Minibinder edits against Alkalilimnicola ehrlichii oligoribonuclease

The target was oligoribonuclease from Alkalilimnicola ehrlichii.

Target sequence: MGFSEHNLVWLDLEMTGLDPDTDRIIEIATLVTDSQLNILAEGPVLAVRQSEQALAAMDEWNTRTHGESGLIERVRASHLDEAAAEAETLAFLRRWVPERASPMCGNSICQDRRFLYRYMPRLEAWFHYRNLDVSTLKLLANRWHPEVLQGFSKKATHQALEDIRESVAELRHYRAHFLRLPAAGAEGGGAAD

Starting binder sequence: MSFFKGVSEGLAEVLRFFYENAEKFSERSERTFLFAADKLADTEEEWEAVRKLLEYLREVRRR

Predicted starting complex, target first:
């Protein structure tokens, strides 16, 4: 089995906006990697039903973006409220990682965590309290070795699992080109990129 | 516009949208702009484009 306390859970949300006090979650996706960033499983991609009032309150960018991606149609058709989507996500994650073992992994993940704290508190509490925020490395690379950033290219796909896969690939890029790892044989380090 | 030179297609879409809608730029849409751009901008050249457009948008808002 691939179940391990060392596995990493990657998460991405789509929201109606950036303020957890007034905005709502409209999509959640997760995937699981091992500690060497090999993808072990891709979780369900769940549209979360929200009121027409919440959808109408989105700004113009979010209205266009989520409309053009087809997400708004999926939200309107969804039978999952926040608690149901939370439960399906937890059912997936429990097959791969013990409770409170994995940090919450992603880009700018503290923003997602604020929404989970408010709207999916069981899922938020299920993670270890720490975050693994790939954006921290991006900030450091930009300041200390900006040429690393020129070797990586992202595609704006508006697809939740693909966005997560890109976050994993970004961390692999920093491991290969920004972070200095010990030579093979120092504690049996993982495969290098 | 020089804002779009040397940037990925994804970032160019963000920059173009906010440029074309500059008259509607508000404090709320500024946060949305920065969040969207942060997910896509990687190179120093791309960050420069984001910064220059932000300065323009803030100037339009002050008018």
């Amino acid at each position: 089995m691939g179940f391990s306390e060392h596995n990493l859970v990657w998460l991405d949300l789509e929201m109606t906006g950036l303020d957890p006090d007034t905005d709502r979650i409209i999509e959640i996706a997760t995937l699981v990697t091992d500690s060497q960033l090999n993808i072990l499983a891709e979780g369900p991609v769940l549209a979360v039903r929200q009121s027409e009032q919440a959808l109408a309150a989105m700004d113009e960018w979010n209205t266009r973006t989520h409309g053009e991606s087809g997400l708004i149609e999926r939200v309107r058709a969804s039978h999952l409220d926040e608690a149901a989507a939370e439960a399906e996500t937890l059912a997936f994650l429990r097959r791969w990682v013990p409770e409170r073992a994995s940090p919450m992994c992603g880009n700018s993940i503290c923003q997602d965590r604020r929404f989970l704290y408010r709207y999916m508190p069981r899922l938020e509490a299920w993670f270890h309290y720490r975050n693994l925020d790939v954006s921290t490395l991006k900030l450091l690379a930009n300041r200390w070795h900006p040429e690393v950033l020129q070797g990586f290219s992202k595609k704006a796909t508006h697809q939740a699992l693909e966005d997560i896969r890109e976050s994993v690939a970004e961390l692999r890029h920093y491991r290969a080109h920004f972070l200095r790892l010990p030579a093979a044989g120092a504690e049996g380090g993982g495969a290098a990129d | 516009m020089s804002f779009f030179k040397g940037v990925s297609e994804g970032l160019a879409e963000v920059l173009r949208f906010f440029y074309e809608n500059a008259e509607k730029f508000s404090e709320r849409s500024e946060r949305t702009f920065l969040f969207a751009a942060d997910k896509l901008a990687d190179t120093e050249e791309e960050w420069e484009a984001v910064r220059k457009l932000l300065e323009y948008l803030r100037e339009v808002r002050r008018r």

All structures and outcomes here were computed rather than measured, by comparing how a structure prediction model rated each interface.

The first variant made K39R and L40Q in the binder's second helix, and it ranked about level with its parent, the starting design. R39 kept the backbone hydrogen bond to target K154, which needs no particular side chain. Q40 gave up leucine's contact with target A156, and binder T43 left target Q150, while binder D42 gained a salt bridge to K154. These changes may have offset each other, and neither edit was kept.

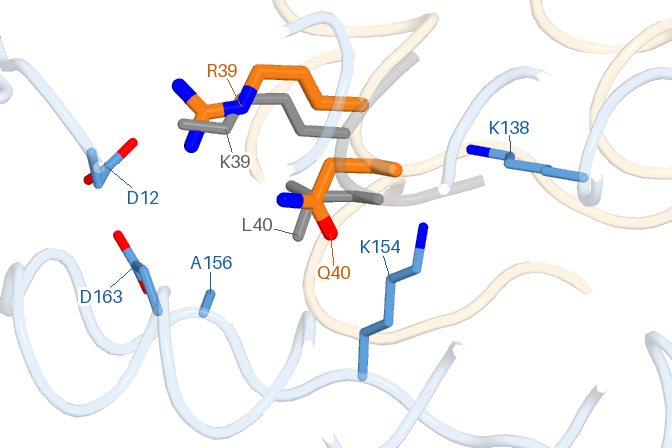
K39R and L40Q near target K138, K154, A156 and D163, with old side chains in gray, new ones in orange and target residues in blue. These views use one predicted model apiece and draw its polar contacts as dashes; a bond that most other predictions lack is treated as absent in the text.

T32S and F35H, also in the second helix, left the ranking essentially unchanged. S32 still hydrogen-bonded to target D59 and added a bond to N62, but lost threonine's packing against D59 and W61. H35 stayed against target L18 and lost Q111. Retaining a hydroxyl and a ring was apparently enough to break even, and the parent stayed.

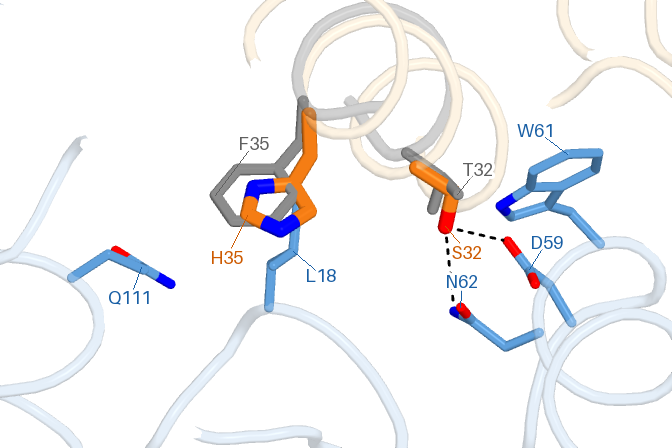
T32S and F35H beside target L18, D59, W61, N62 and Q111.

With E13A, F17E, A36K and D38W, the binder was less likely to bind, by the model, which could not place it reliably. In the parent, F17 on the first helix lay against target E60, W61 and R64, and D38 made a backbone hydrogen bond to target K138. E13 and A36 only brushed the target. Replacing a ring with an acid beside E60 was a plausible cause, though the other edits could have contributed.

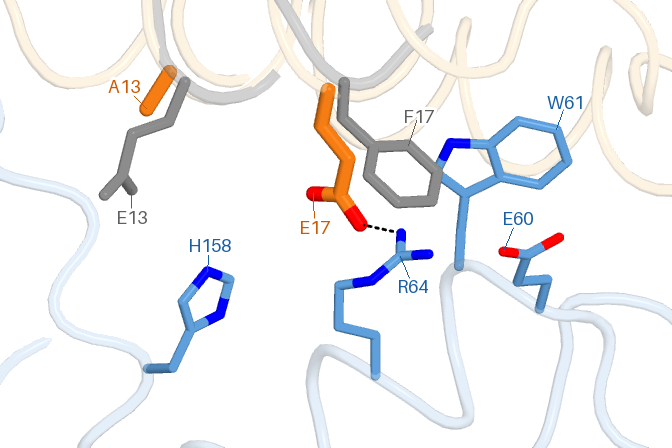
F17E and E13A with target E60, W61, R64 and H158.

L40Q returned alongside E44P, and this variant ranked better. E44, at the start of the third helix, had made no lasting contact, whereas P44 rested against target P146 and L149. Q40 again lost A156 and binder D42 again paired with target K154, while binder R28 lost its salt bridge to target D23. Since L40Q had brought no gain with K39R, the proline was the likelier source, as it suits both a helix start and a nonpolar patch. Both edits were carried forward.

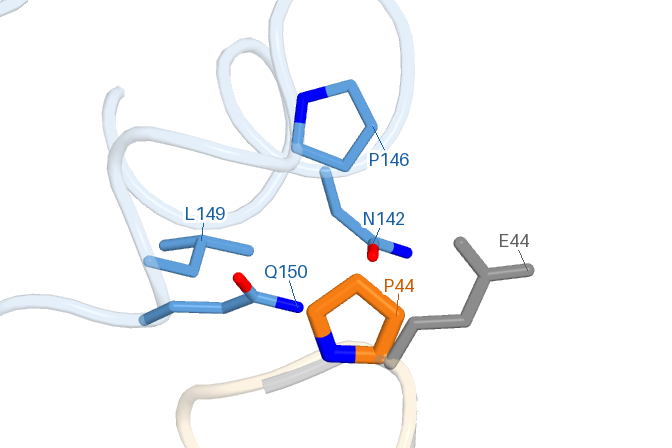
E44P next to target N142, P146, L149 and Q150.

R31Y, D38Q, K39P and W47Y gave a much poorer predicted binder, with no dependable placement on the target. In the new parent, K39 had a salt bridge to target D163 and a backbone hydrogen bond to K154, and D38 bonded through its backbone to K138. R31 and W47 were marginal. Proline removed the charge at 39 and may have distorted the second helix, although its effect was not tested alone.

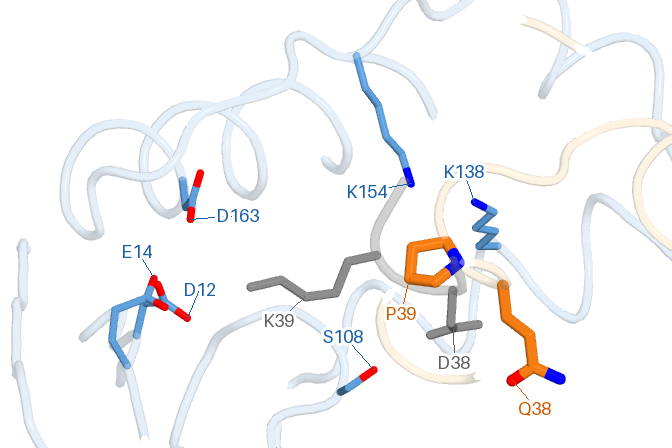
K39P and D38Q among target S108, K138, K154 and D163.

A variant carrying F17L, R28K, K39E and W47F ranked far worse, and its position on the target was uncertain. It shrank the F17 side chain that covered target W61 and replaced R28, which had hydrogen-bonded to the backbone of target A57 and leaned on D59. It also put an acid where K39 had paired with target D163, a likely source of repulsion.

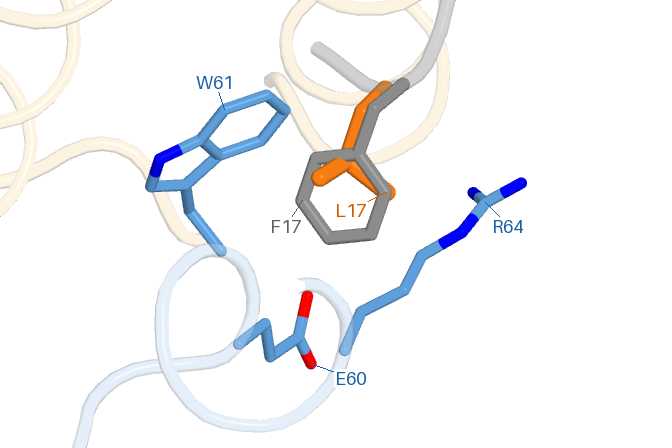
F17L facing target E60, W61 and R64.

S8A, R31L, D42K and P44F together ranked worse. K42, in the loop after the second helix, still touched target K154 but lost aspartate's salt bridges to K138 and K154, leaving a positive charge near both lysines. F44 only grazed the patch where proline had sat. Positions 8 and 31 had little contact before or after. Elsewhere, binder F17, R28 and T43 lost their contacts with target R64, A57 and L149, respectively, which suggested a disturbance across the interface.

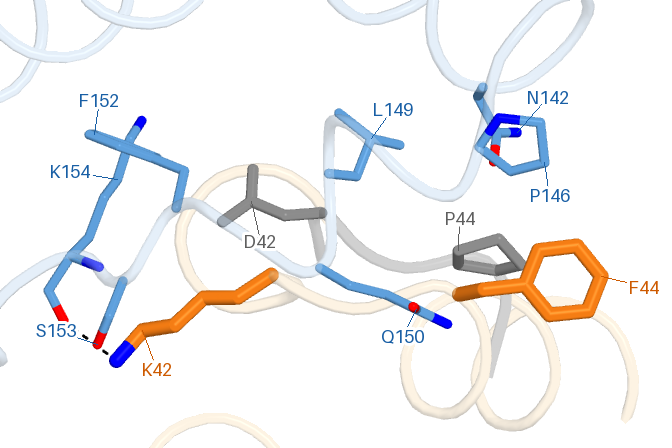
D42K and P44F near target P146, L149, Q150 and K154.

The pair F17Y and R31E made a poorer predicted binder. Y17 kept target W61 and R64 but no longer lay against E60, and E31 was as remote from target L18 as arginine had been. The added hydroxyl may have fitted poorly, or the charge reversal may have mattered in a way the contacts did not show.

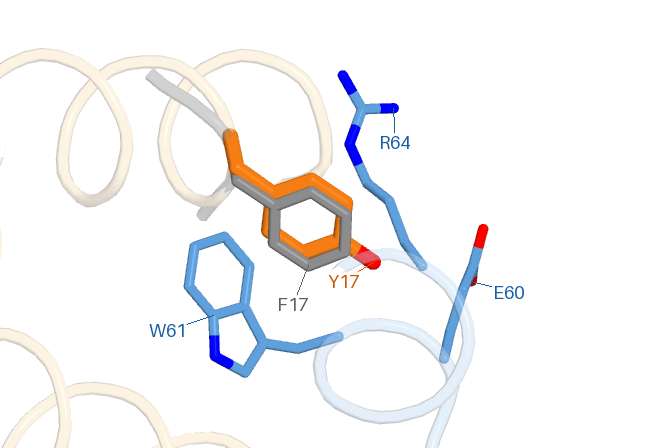
F17Y against target E60, W61 and R64.

After G10S, F18P, F35E and T43S, the design was far less likely to bind, by the model, and no trustworthy complex emerged. In the parent, F18 had rested on target W61, F35 on L18 and Q111, and T43 on L149 and Q150, while G10 hardly reached the target. A proline within the first helix and an acid facing a leucine were the most probable culprits.

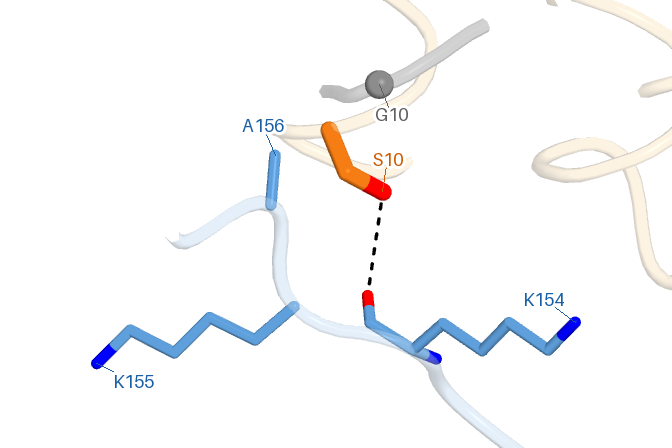
G10S near target K154, K155 and A156.

K24H with A36L ranked below the parent. K24, in the loop between the first two helices, had formed a salt bridge with target E60, which the shorter, mostly neutral histidine scarcely reached. L36 touched target W61 as alanine had. Binder R28 regained its salt bridge to target D23, but that apparently did not make up for the loss at E60.

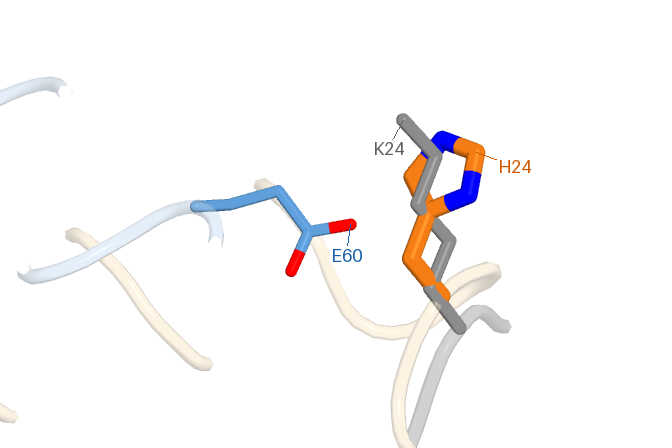
K24H opposite target E60.

D42Y and W47E produced a better predicted binder. D42 had paired with target K138 and K154 but sat close to the like-charged E170. Y42 lay against all of these and F152, and hydrogen-bonded to K154 and E170. A neutral ring with a hydroxyl plausibly suited this mix of charges, while position 47 stayed peripheral. Binder D38 gained a salt bridge to K138 and P44 reached target Q150, although F35 lost target Q111, K39 its backbone bond to K154, and T43 its contact with L149. This variant became the parent.

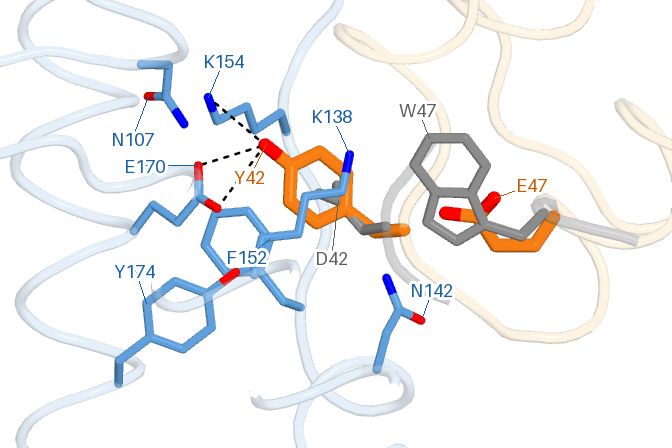
D42Y and W47E with target K138, N142, F152, K154 and E170.

The set V14F, T32I, D38I and T43S ranked much worse, and the model found no convincing way to seat it. I32 lacked the hydroxyl that had bonded to target D59, and I38 lacked the charge that had paired with K138. F14 added bulk where valine had met target W61, and S43 trimmed a side chain that touched Q150. The damage could not be assigned to any single edit.

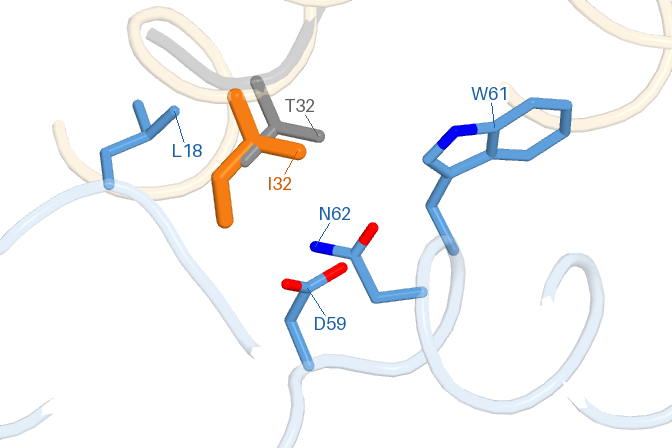
T32I beside target L18, D59, W61 and N62.

G10T and V14I, both in the first helix, made binding less likely by the model. Local contacts gave little explanation, since T10 still only skimmed target A156 and I14 still met W61. Farther away, binder F35 regained target Q111, while D38 lost its salt bridge to K138 and P44 left Q150. The larger side chains may have nudged the binder out of position.

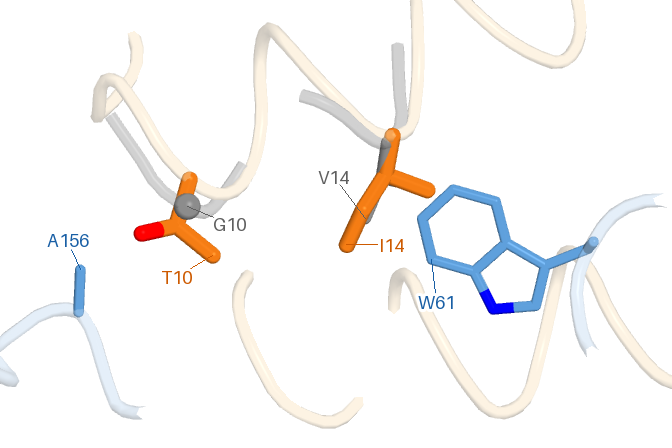
G10T and V14I near target A156 and W61.

N21V with E47P ranked far below the parent. Both positions had only faint contacts before and after, 21 with target E60 and 47 with N142, and binder D38 lost its salt bridge to K138. That seemed too little to explain so large a drop. A proline deeper in the third helix than P44 may have strained the fold.

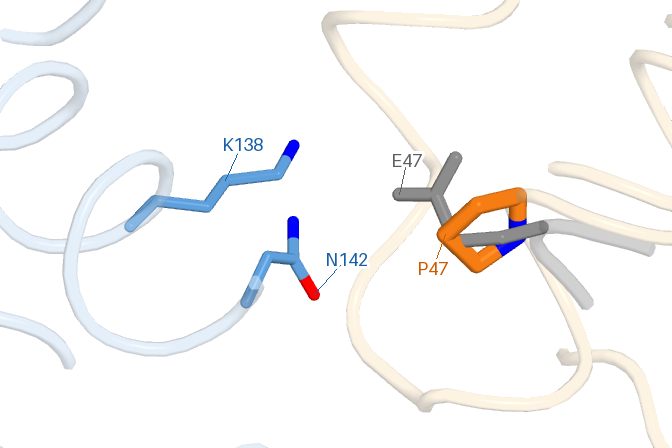
E47P near target K138 and N142.

G10S, N21R, K24R and Q40F yielded a variant that ranked better, and all were kept. S10 hydrogen-bonded to the backbone of target A156, so G10S was tolerated without its earlier companions. R21 formed a salt bridge with target E60, which asparagine had hardly reached, despite lying near the like-charged R64. R24 preserved the existing bridge to E60. F40 settled against target K154 and A156 where glutamine had made little contact, and binder K39 paired with target D163. Both ends of the interface gained contacts, so no single edit could be credited.

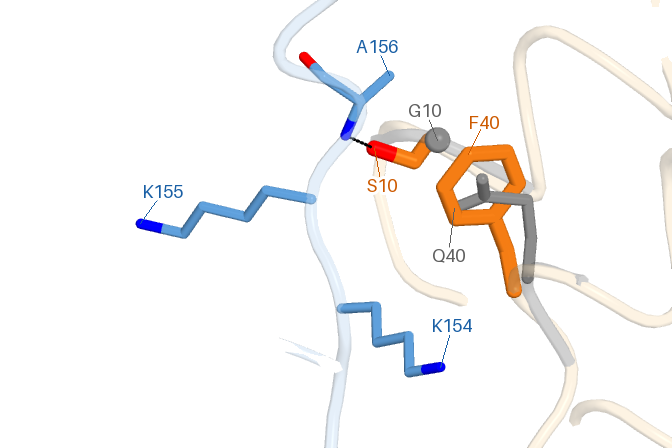
Q40F and G10S against target K154, K155 and A156.

That variant was the best overall, and it ranked far better than the start, with a confidently predicted interface. It carried G10S, N21R, K24R, Q40F (originally L40), D42Y, E44P and W47E.

Final binder sequence: MSFFKGVSESLAEVLRFFYERAERFSERSERTFLFAADKFAYTPEEEEAVRKLLEYLREVRRR

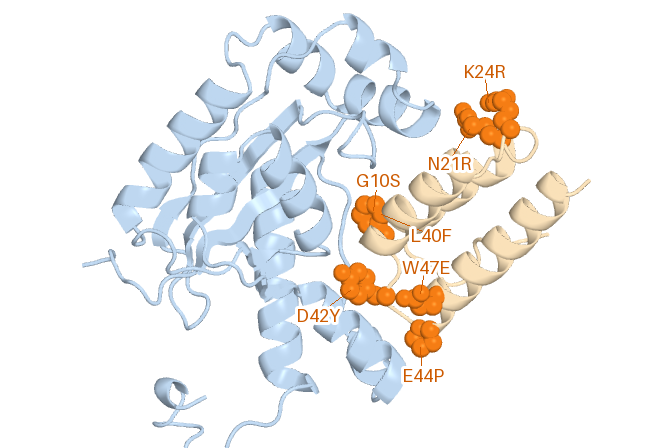
The final complex, with the target in pale blue, the binder in pale orange and side chains that differ from the start as orange spheres.

Overall, the predictions favored a binder that covered two regions of the target, although edits always came in groups and individual preferences remain inferences. Around target W61, they favored nonpolar side chains at binder V14, F17, F18 and A36, with a ring at 35 against target L18. The neighboring acidic residues suited positive charges at binder 21 and 24 for E60, a small hydroxyl side chain at 32 for D59, and R28, which also reached the A57 backbone.

Around target K138, K154 and E170, the predictions favored tyrosine at binder 42, phenylalanine at 40 and serine at 10, with an acid at 38 for K138 and a base at 39 for D163. Proline was favored at the start of the third helix. Variants fared worse when they put proline inside a helix, replaced F17, enlarged V14, removed the positive charge at 24, or placed a side chain against target residues of the same charge without a compensating partner.